Side-chain swaps in a nanobody against a DUF6881 protein

The target is a bacterial DUF6881 domain-containing protein.

Target sequence: MSQARSYLRVEWVHDFATEPVMLYSELDDEMWELRKVEVFRNGTAGCADQNGRTGDTKLSKEPLPSIEEIGADPQFKPVEIGADEFEKIWTQYAS

Starting nanobody, numbered sequentially along the chain: QVQLQESGGGLVQPGGSLRLSCAASGRTSSLGLMGWFRQAPGKGREFVASIIWAIGDTDYTDSVKGRFTISRDNAKNTMYLQMNNLKPEDTATYYCARAELSSRRLLRELVDHWGQGTQVTVSS

Structure prediction before any mutation:
């Protein structure tokens, strides 16, 4: 039985220059982050996977909460996305 | 209003472990940025670890990285600090703290709710 992957895009609504505005996650079937991209307001990004990271971006050390839990905080706007959207962002920033 | 209550402190030998808990009650629909500070006698409260409640993202002060793990249980509205490989320098009163989320760094001056503190003593 194959392990399902899911993908999440979370907008973080704020005015700060030093925090990401968009967070992308690849998740395993237990909601652990396998890859992550954080995109900042100036267009730069940090990336992480199990092999390494750029910038200050780190994989979560816990399973991510459900989309409903994340969205309960109005600063966050989570959306489930497809693998193709995640791979496009990953390829763009993780090289 | 949010009320915060710590527990789990105690006396432990160097190299030992403790797990602190912080139960949140009252208005808990958005806990924002939560974390732990500690205060040794004669010193100010210093940042230890934080977690963005909604997304689980964590941060740590350098002296505890690799030894302490912050976590939370959303169903119980409870934050935890697992402290492993404790050192005498970790001796302090540990405070649970909450702030509005304005950065992933939990700044002392932005904390709007504190717990009462729980004592951790690391002594041979």
């Amino acid at each position: 039985m194959s392990q399902a992957r899911s993908y999440l895009r979370v907008e973080w609504v704020h005015d700060f220059a030093t925090e990401p505005v968009m967070l992308y996650s690849e998740l395993d079937d237990e909601m652990w982050e396998l890859r992550k991209v954080e995109v900042f307001r100036n267009g730069t990004a940090g990336c992480a996977d199990q092999n390494g990271r750029t910038g200050d971006t780190k994989l979560s050390k816990e399973p991510l909460p459900s989309i409903e839990e994340i969205g309960a905080d109005p600063q966050f706007k989570p959306v489930e996305i497809g693998a193709d959207e995640f791979e496009k962002i990953w390829t763009q920033y993780a090289s | 209003q949010v009320q915060l209550q710590e527990s789990g402190g105690g006396l432990v030998q160097p190299g030992g472990s403790l797990r602190l808990s912080c139960a949140a009650s009252g208005r808990t629909s958005s806990l924002g940025l939560m974390g732990w500070f500690r205060q040794a006698p004669g010193k100010g409260r210093e940042f230890v670890a934080s977690i963005i409640w909604a997304i689980g993202d964590t941060d740590y002060t350098d002296s505890v990285k690799g030894r302490f793990t912050i976590s939370r249980d959303n169903a119980k509205n409870t934050m935890y600090l697992q402290m492993n490989n404790l050192k005498p320098e970790d001796t302090a009163t540990y405070y649970c703290a909450r702030a509005e989320l304005s950065s992933r760094r939990l700044l002392r001056e932005l904390v709007d709710h504190w717990g009462q503190g729980t004592q951790v003593t690391v002594s041979s």

All structures and effects on binding described here are computed rather than measured.

The first trial swaps S to W at position 102, in the nanobody's CDR3 loop, where serine rests against the target's F16. Predicted binding is weaker, so the starting design remains the parent, the design on which the next swap is made. The variant has no reliable placement on the target, possibly because tryptophan is too bulky here.

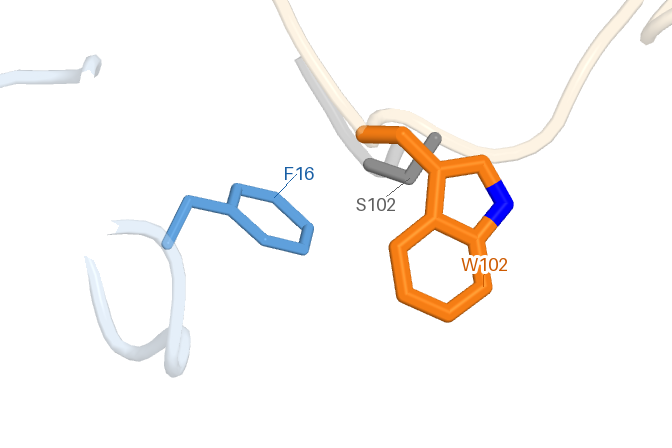
S to W at position 102 near the target's F16, with the old side chain gray, the new one orange and target residues blue. Each close-up shows one of several predicted models, with close polar atoms joined by dashes; the text follows the consensus of the predictions, so the two can differ.

Trial 2 changes the same serine beside the target's F16, this time S to V at position 102. Predicted binding is about the same, and the parent stays. Valine keeps the contact, although the binder's R72 leaves the target's P65. A small nonpolar group seems tolerated without adding anything.

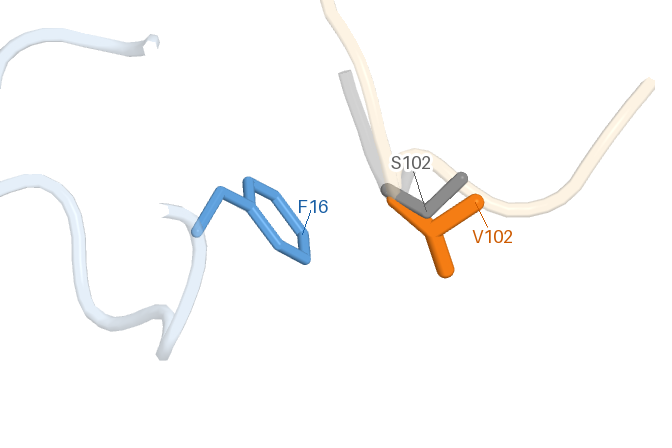
S to V at position 102, beside the target's F16.

Trial 3 swaps A to L at position 54 in CDR2, where alanine lies against the target's D73 and F76. The result is far weaker predicted binding, with no dependable bound arrangement. Alanine's methyl group probably occupies a space too tight for leucine.

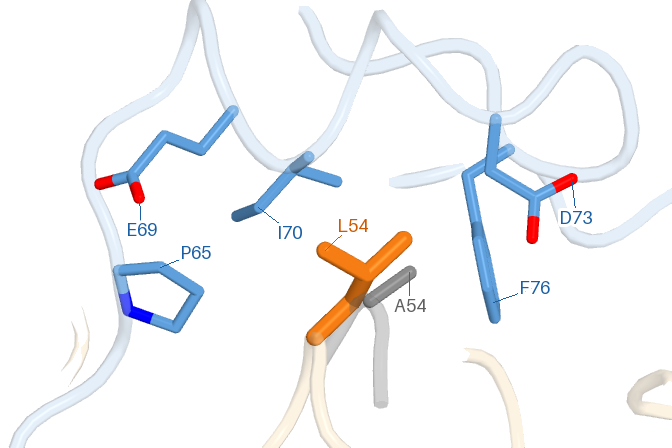
A to L at position 54, with the target's I70, D73 and F76.

Trial 4 combines S to K at position 102 with R to L at position 104. The serine touches the target's F16, while the arginine forms salt bridges with the target's E19 and E38 and a backbone hydrogen bond to E19. Predicted binding weakens. The nanobody shifts, with lysine grazing the target's F16 and leucine meeting its W12, F16 and E19. Losing the salt bridges is a plausible cause, though the swaps cannot be separated.

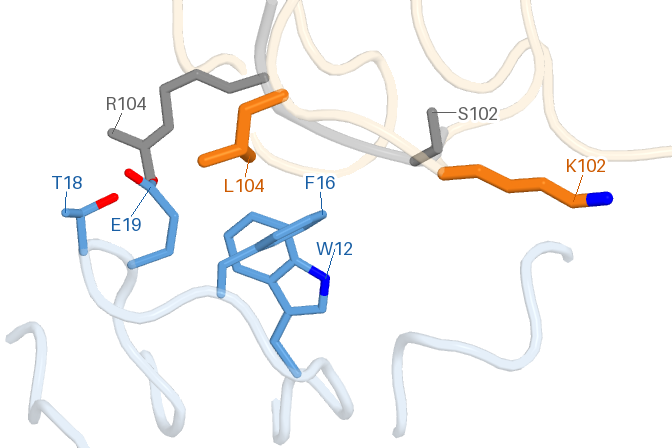
S to K at position 102 and R to L at position 104 near the target's W12, F16 and E19, with the old binder laid onto the new pose.

Trial 5 makes two CDR2 swaps, I to H at position 51 and G to Y at position 56. The isoleucine has no lasting target contact, and the glycine only brushes the target's S60. Predicted binding hardly changes, and neither swap is kept. Tyrosine reaches the target's E62 and P65, histidine makes no stable contact, and the binder's R72 loses its contact with that proline. Gains and losses may cancel.

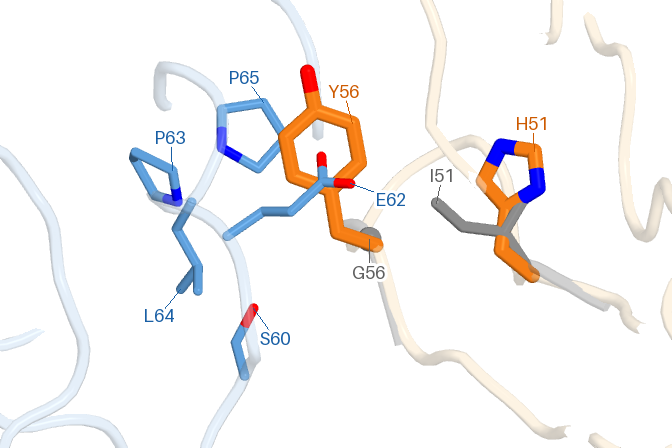
I to H at position 51 and G to Y at position 56, with the target's S60, E62 and P65.

Trial 6 swaps I to L at position 55 and S to T at position 103, where the old residues touch the target's F76 and E19 respectively. Predicted binding is stronger, and this variant becomes the parent. Leucine contacts the target's I70 as well as F76, and threonine lies against the target's F16. The binder's A54 also reaches the target's I70, and the backbone of its S102 bonds to the target's Q75, while its L101 leaves the target's W12 and F76. Leucine's different branching may fit the hydrophobic surface better, but either swap could be responsible.

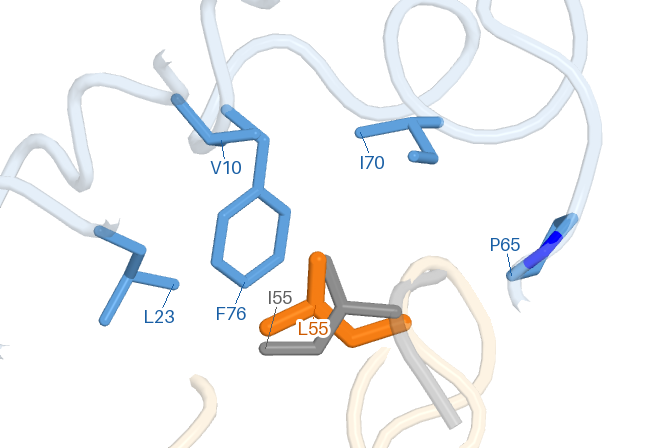
I to L at position 55, with the target's L23, I70 and F76.

Trial 7 swaps E to D at position 100, a CDR3 residue that only skims the target's Q75. Binding is predicted to be weaker. Aspartate holds no consistent contact, and although the binder's L101 and S102 regain aromatic neighbors, its I52 loses the target's W12 and F76 and its A54 loses the target's I70. The charge is unchanged, so side-chain length may matter for how the loop sits.

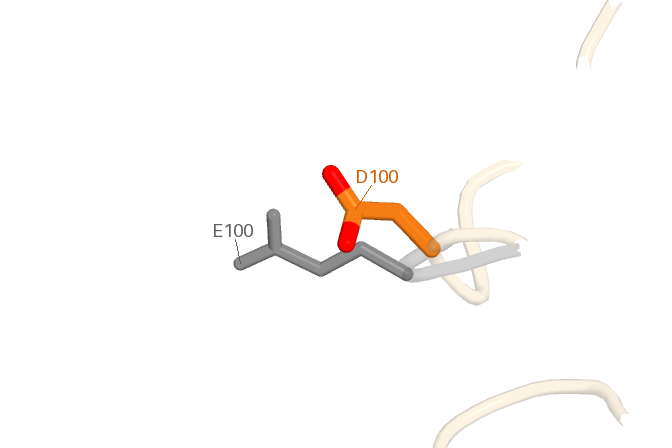
E to D at position 100, with the old binder laid onto the new pose and no target residue close enough to draw.

Trial 8 swaps G to H at position 56, where the parent's glycine lightly touches the target's E62 and P65. Predicted binding strengthens, and the histidine is carried forward. Its ring lies against both residues, and the binder's R72 gains a salt bridge with the target's E69. Filling this space probably helps. Tyrosine reached the same pair without a gain in trial 5, so either histidine fits better or the accompanying swap there masked a benefit.

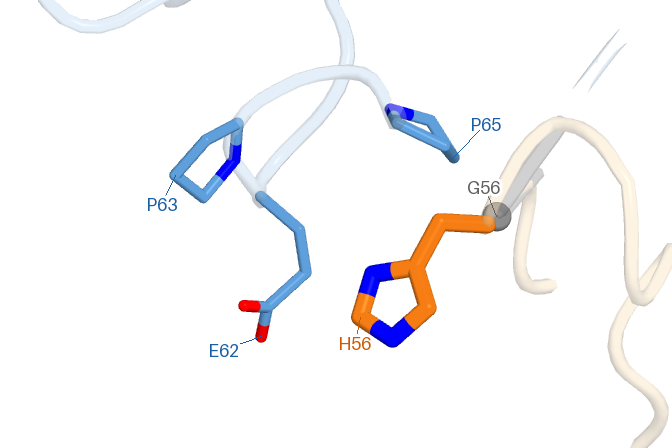
G to H at position 56, with the target's E62, P63 and P65.

Trial 9 pairs L to Y at position 33 in CDR1 with R to L at position 108 in CDR3. Neither old residue touches the target consistently. The pair gives stronger predicted binding, and both swaps join the parent. Tyrosine lies against the target's W12 and Q75 and hydrogen-bonds to both. The target's Q75 also trades its bonds to the binder's S102 for one to the backbone of the binder's E100. The new leucine has no stable contact, so the tyrosine, offering both a ring and a hydroxyl, is the likelier contributor, though it is not tested alone.

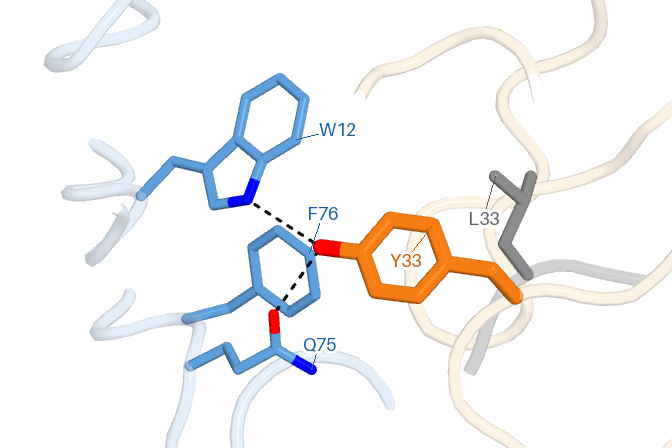
L to Y at position 33, with the target's W12, Q75 and F76.

Trial 10 swaps E to G at position 100 and L to F at position 101. Both old residues meet the target's Q75, glutamate through a backbone hydrogen bond and leucine through packing. Predicted binding is far weaker. Glycine keeps the bond, while phenylalanine lies against the target's H14 and F16 instead. Added flexibility, the larger ring or both may disturb CDR3.

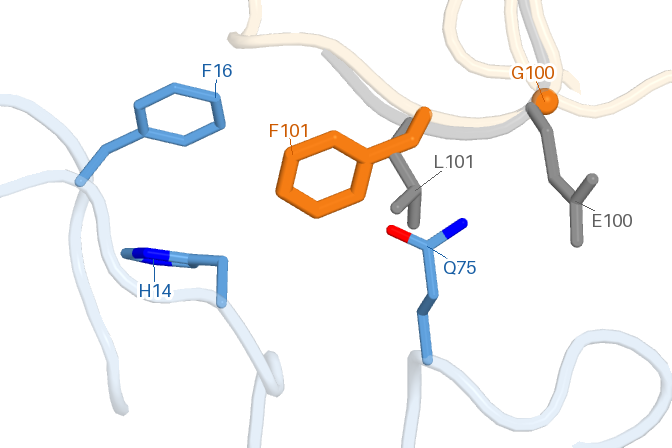
E to G at position 100 and L to F at position 101, with the target's H14, F16 and Q75.

Trial 11 swaps Y to I at position 33 and R to W at position 104. The tyrosine bonds to the target's W12 and Q75, and the arginine to its E19 and E38. The variant has much weaker predicted binding. Isoleucine makes no lasting contact. Tryptophan keeps the backbone bond to the target's E19 and touches its W12, P20 and L23, but cannot form a salt bridge. The added nonpolar contact apparently fails to replace what is lost at the two sites.

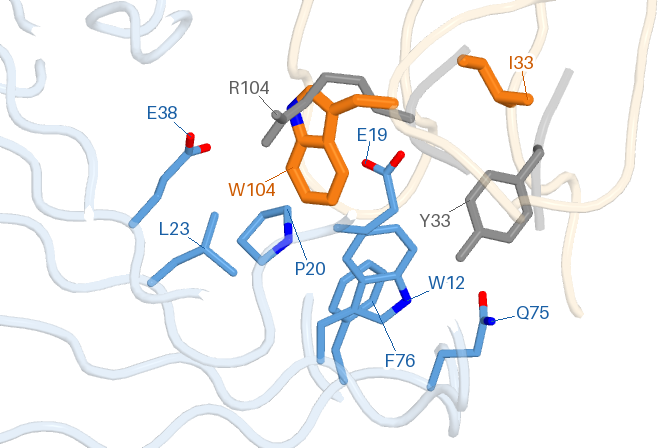
Y to I at position 33 and R to W at position 104, with the target's W12, E19, E38 and Q75.

Trial 12 swaps E to Y at position 100, whose backbone bonds to the target's Q75. Predicted binding weakens sharply. The bond survives, and the contacts do not explain the result. Taken with the aspartate and glycine variants, it suggests that glutamate has an indirect role, perhaps in shaping the loop.

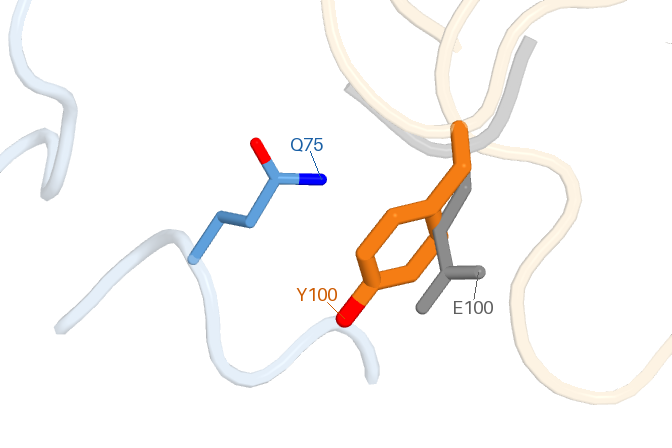
E to Y at position 100, beside the target's Q75.

Trial 13 swaps L to W at position 55 and L to F at position 101. The first leucine touches the target's I70 and F76, the second its Q75. Predicted binding comes out weaker. Tryptophan contacts the target's V10, L23 and I70 but gives up F76, while phenylalanine stays on the target's Q75. The binder's H56 also loses the target's E62. Either larger ring may be displacing its neighbors.

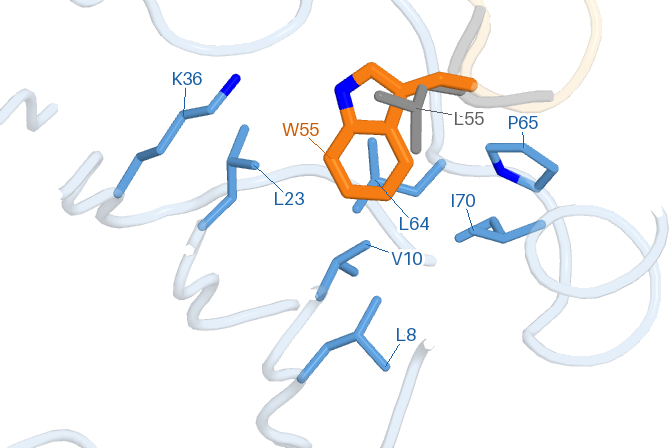
L to W at position 55, with the target's V10, L23 and I70.

Trial 14 swaps I to W at position 52, a CDR2 residue set against the target's W12 and F76. Binding is predicted to be far weaker. Tryptophan keeps both contacts and adds the target's L23, but the binder's Y33 loses its hydrogen bonds to the target's W12 and Q75. The large ring appears to gain contact at the tyrosine's expense.

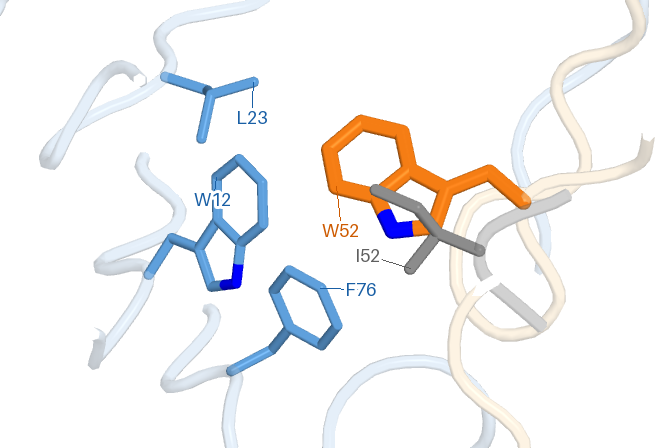
I to W at position 52, with the target's W12, L23 and F76.

Trial 15 swaps L to I at position 55 and S to T at position 102. The leucine rests on the target's I70 and F76, and the serine just grazes its W12 and F16. Predicted binding is much weaker, and no trustworthy complex emerges. Both new residues branch close to the backbone, which may constrain the loops. The starting design did accommodate isoleucine at 55, however, so the size of the loss is hard to explain.

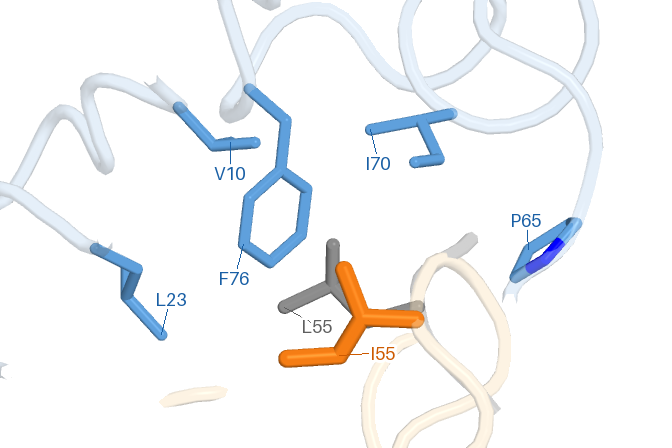
L to I at position 55, with the target's L23, I70 and F76.

Trial 17 aside, position 33 is revisited in trial 16, which swaps Y to S at position 33 and T to F at position 58. The tyrosine engages the target's W12 and Q75, and the threonine's backbone bonds to the target's K58. Weaker predicted binding follows. Serine holds no stable contact, phenylalanine meets the target's E62, and the binder's A54 and L55 leave the target's I70. Serine has a hydroxyl but presumably lacks tyrosine's reach, although the phenylalanine may share the cost.

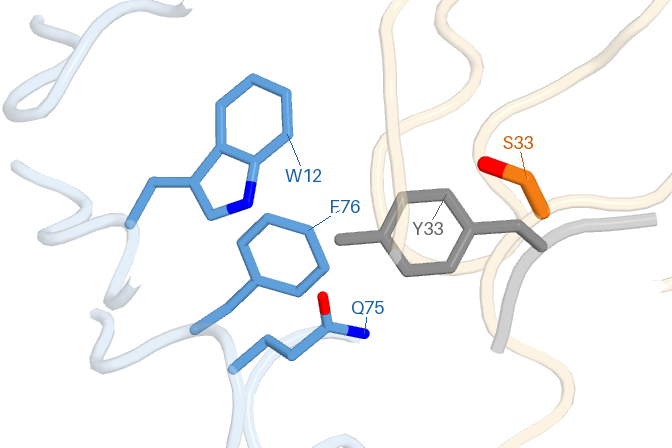
Y to S at position 33, with the target's W12, Q75 and F76.

Trial 17 swaps S to F at position 30 in CDR1 and R to Q at position 104. The serine hydrogen-bonds to the target's D73, and the arginine binds the target's E19 through the backbone and E38 through a salt bridge. Predicted binding is far weaker, with no reliable placement. Phenylalanine lacks the hydroxyl and glutamine lacks the charge, so two polar anchors are probably lost together.

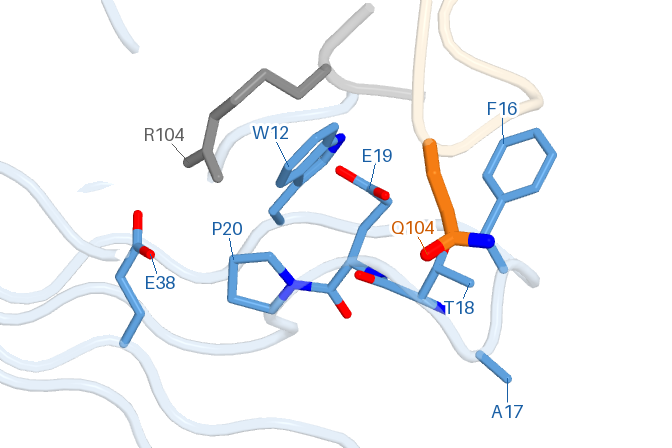
R to Q at position 104 near the target's W12, E19 and E38, with the variant laid onto the parent's pose.

Trial 18 swaps I to L at position 52, where isoleucine touches the target's W12 and F76. The outcome is much weaker predicted binding. Leucine keeps only the target's W12, and the binder's Y33 exchanges its bonds to the target's W12 and Q75 for one to E19. Tryptophan here also disturbed the tyrosine, so isoleucine's particular shape seems to help position it.

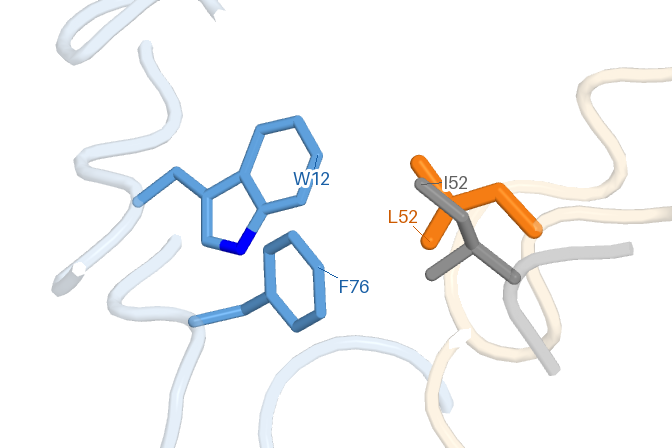
I to L at position 52, with the target's W12 and F76.

Trial 19 swaps R to K at position 104. The arginine has a backbone bond to the target's E19 and a salt bridge to its E38, and sits near its like-charged K36. Predicted binding is essentially unchanged, so the parent stays. Lysine preserves all three interactions and also touches the target's W12 and P20. Positive charge appears to matter more than which basic residue supplies it.

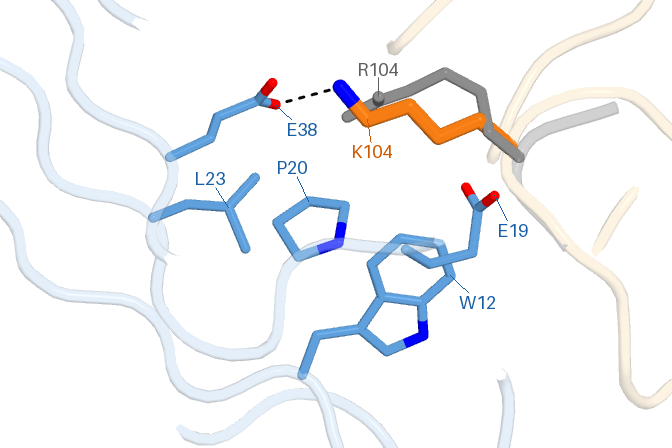
R to K at position 104, with the target's W12, E19, P20 and E38.

The best design is the parent established in trial 9. It carries L to Y at position 33, I to L at position 55, G to H at position 56, S to T at position 103 and R to L at position 108. Its predicted binding is far stronger than the starting design's, and its interface is modelled with confidence.

Final sequence: QVQLQESGGGLVQPGGSLRLSCAASGRTSSLGYMGWFRQAPGKGREFVASIIWALHDTDYTDSVKGRFTISRDNAKNTMYLQMNNLKPEDTATYYCARAELSTRRLLLELVDHWGQGTQVTVSS

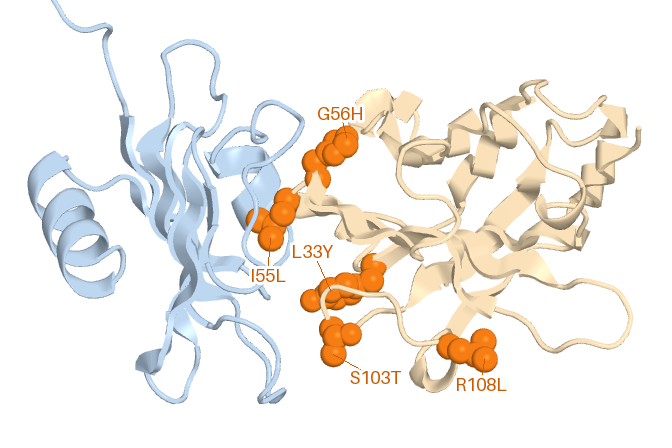
The whole final complex, with the target pale blue, the binder pale orange and the side chains that differ from the start as orange spheres.

The predictions favor a binder that covers the target's hydrophobic W12, I70 and F76 with closely fitted side chains: isoleucine at 52, a small alanine at 54 and leucine at 55. Beside these, they favor polar rings, with tyrosine at 33 hydrogen-bonding to the target's W12 and Q75 and histidine at 56 lying against its E62 and P65. The target's acidic residues call for polar or positive partners: the binder's S30 for D73, its R72 and N74 for E69, and arginine or lysine at 104 for E38. Elsewhere in CDR3, the favored residues are glutamate at 100, leucine at 101, a small residue such as serine at 102, and threonine at 103.

The predictions argue against added bulk at 52, 54 and 102 and against replacing the glutamate at 100. Less directly, since the evidence comes from paired swaps, they also disfavor large rings at 55 and 101 and the loss of the tyrosine at 33 or the charge at 104. Even conservative swaps need care, as both I to L at position 52 and E to D at position 100 weaken predicted binding.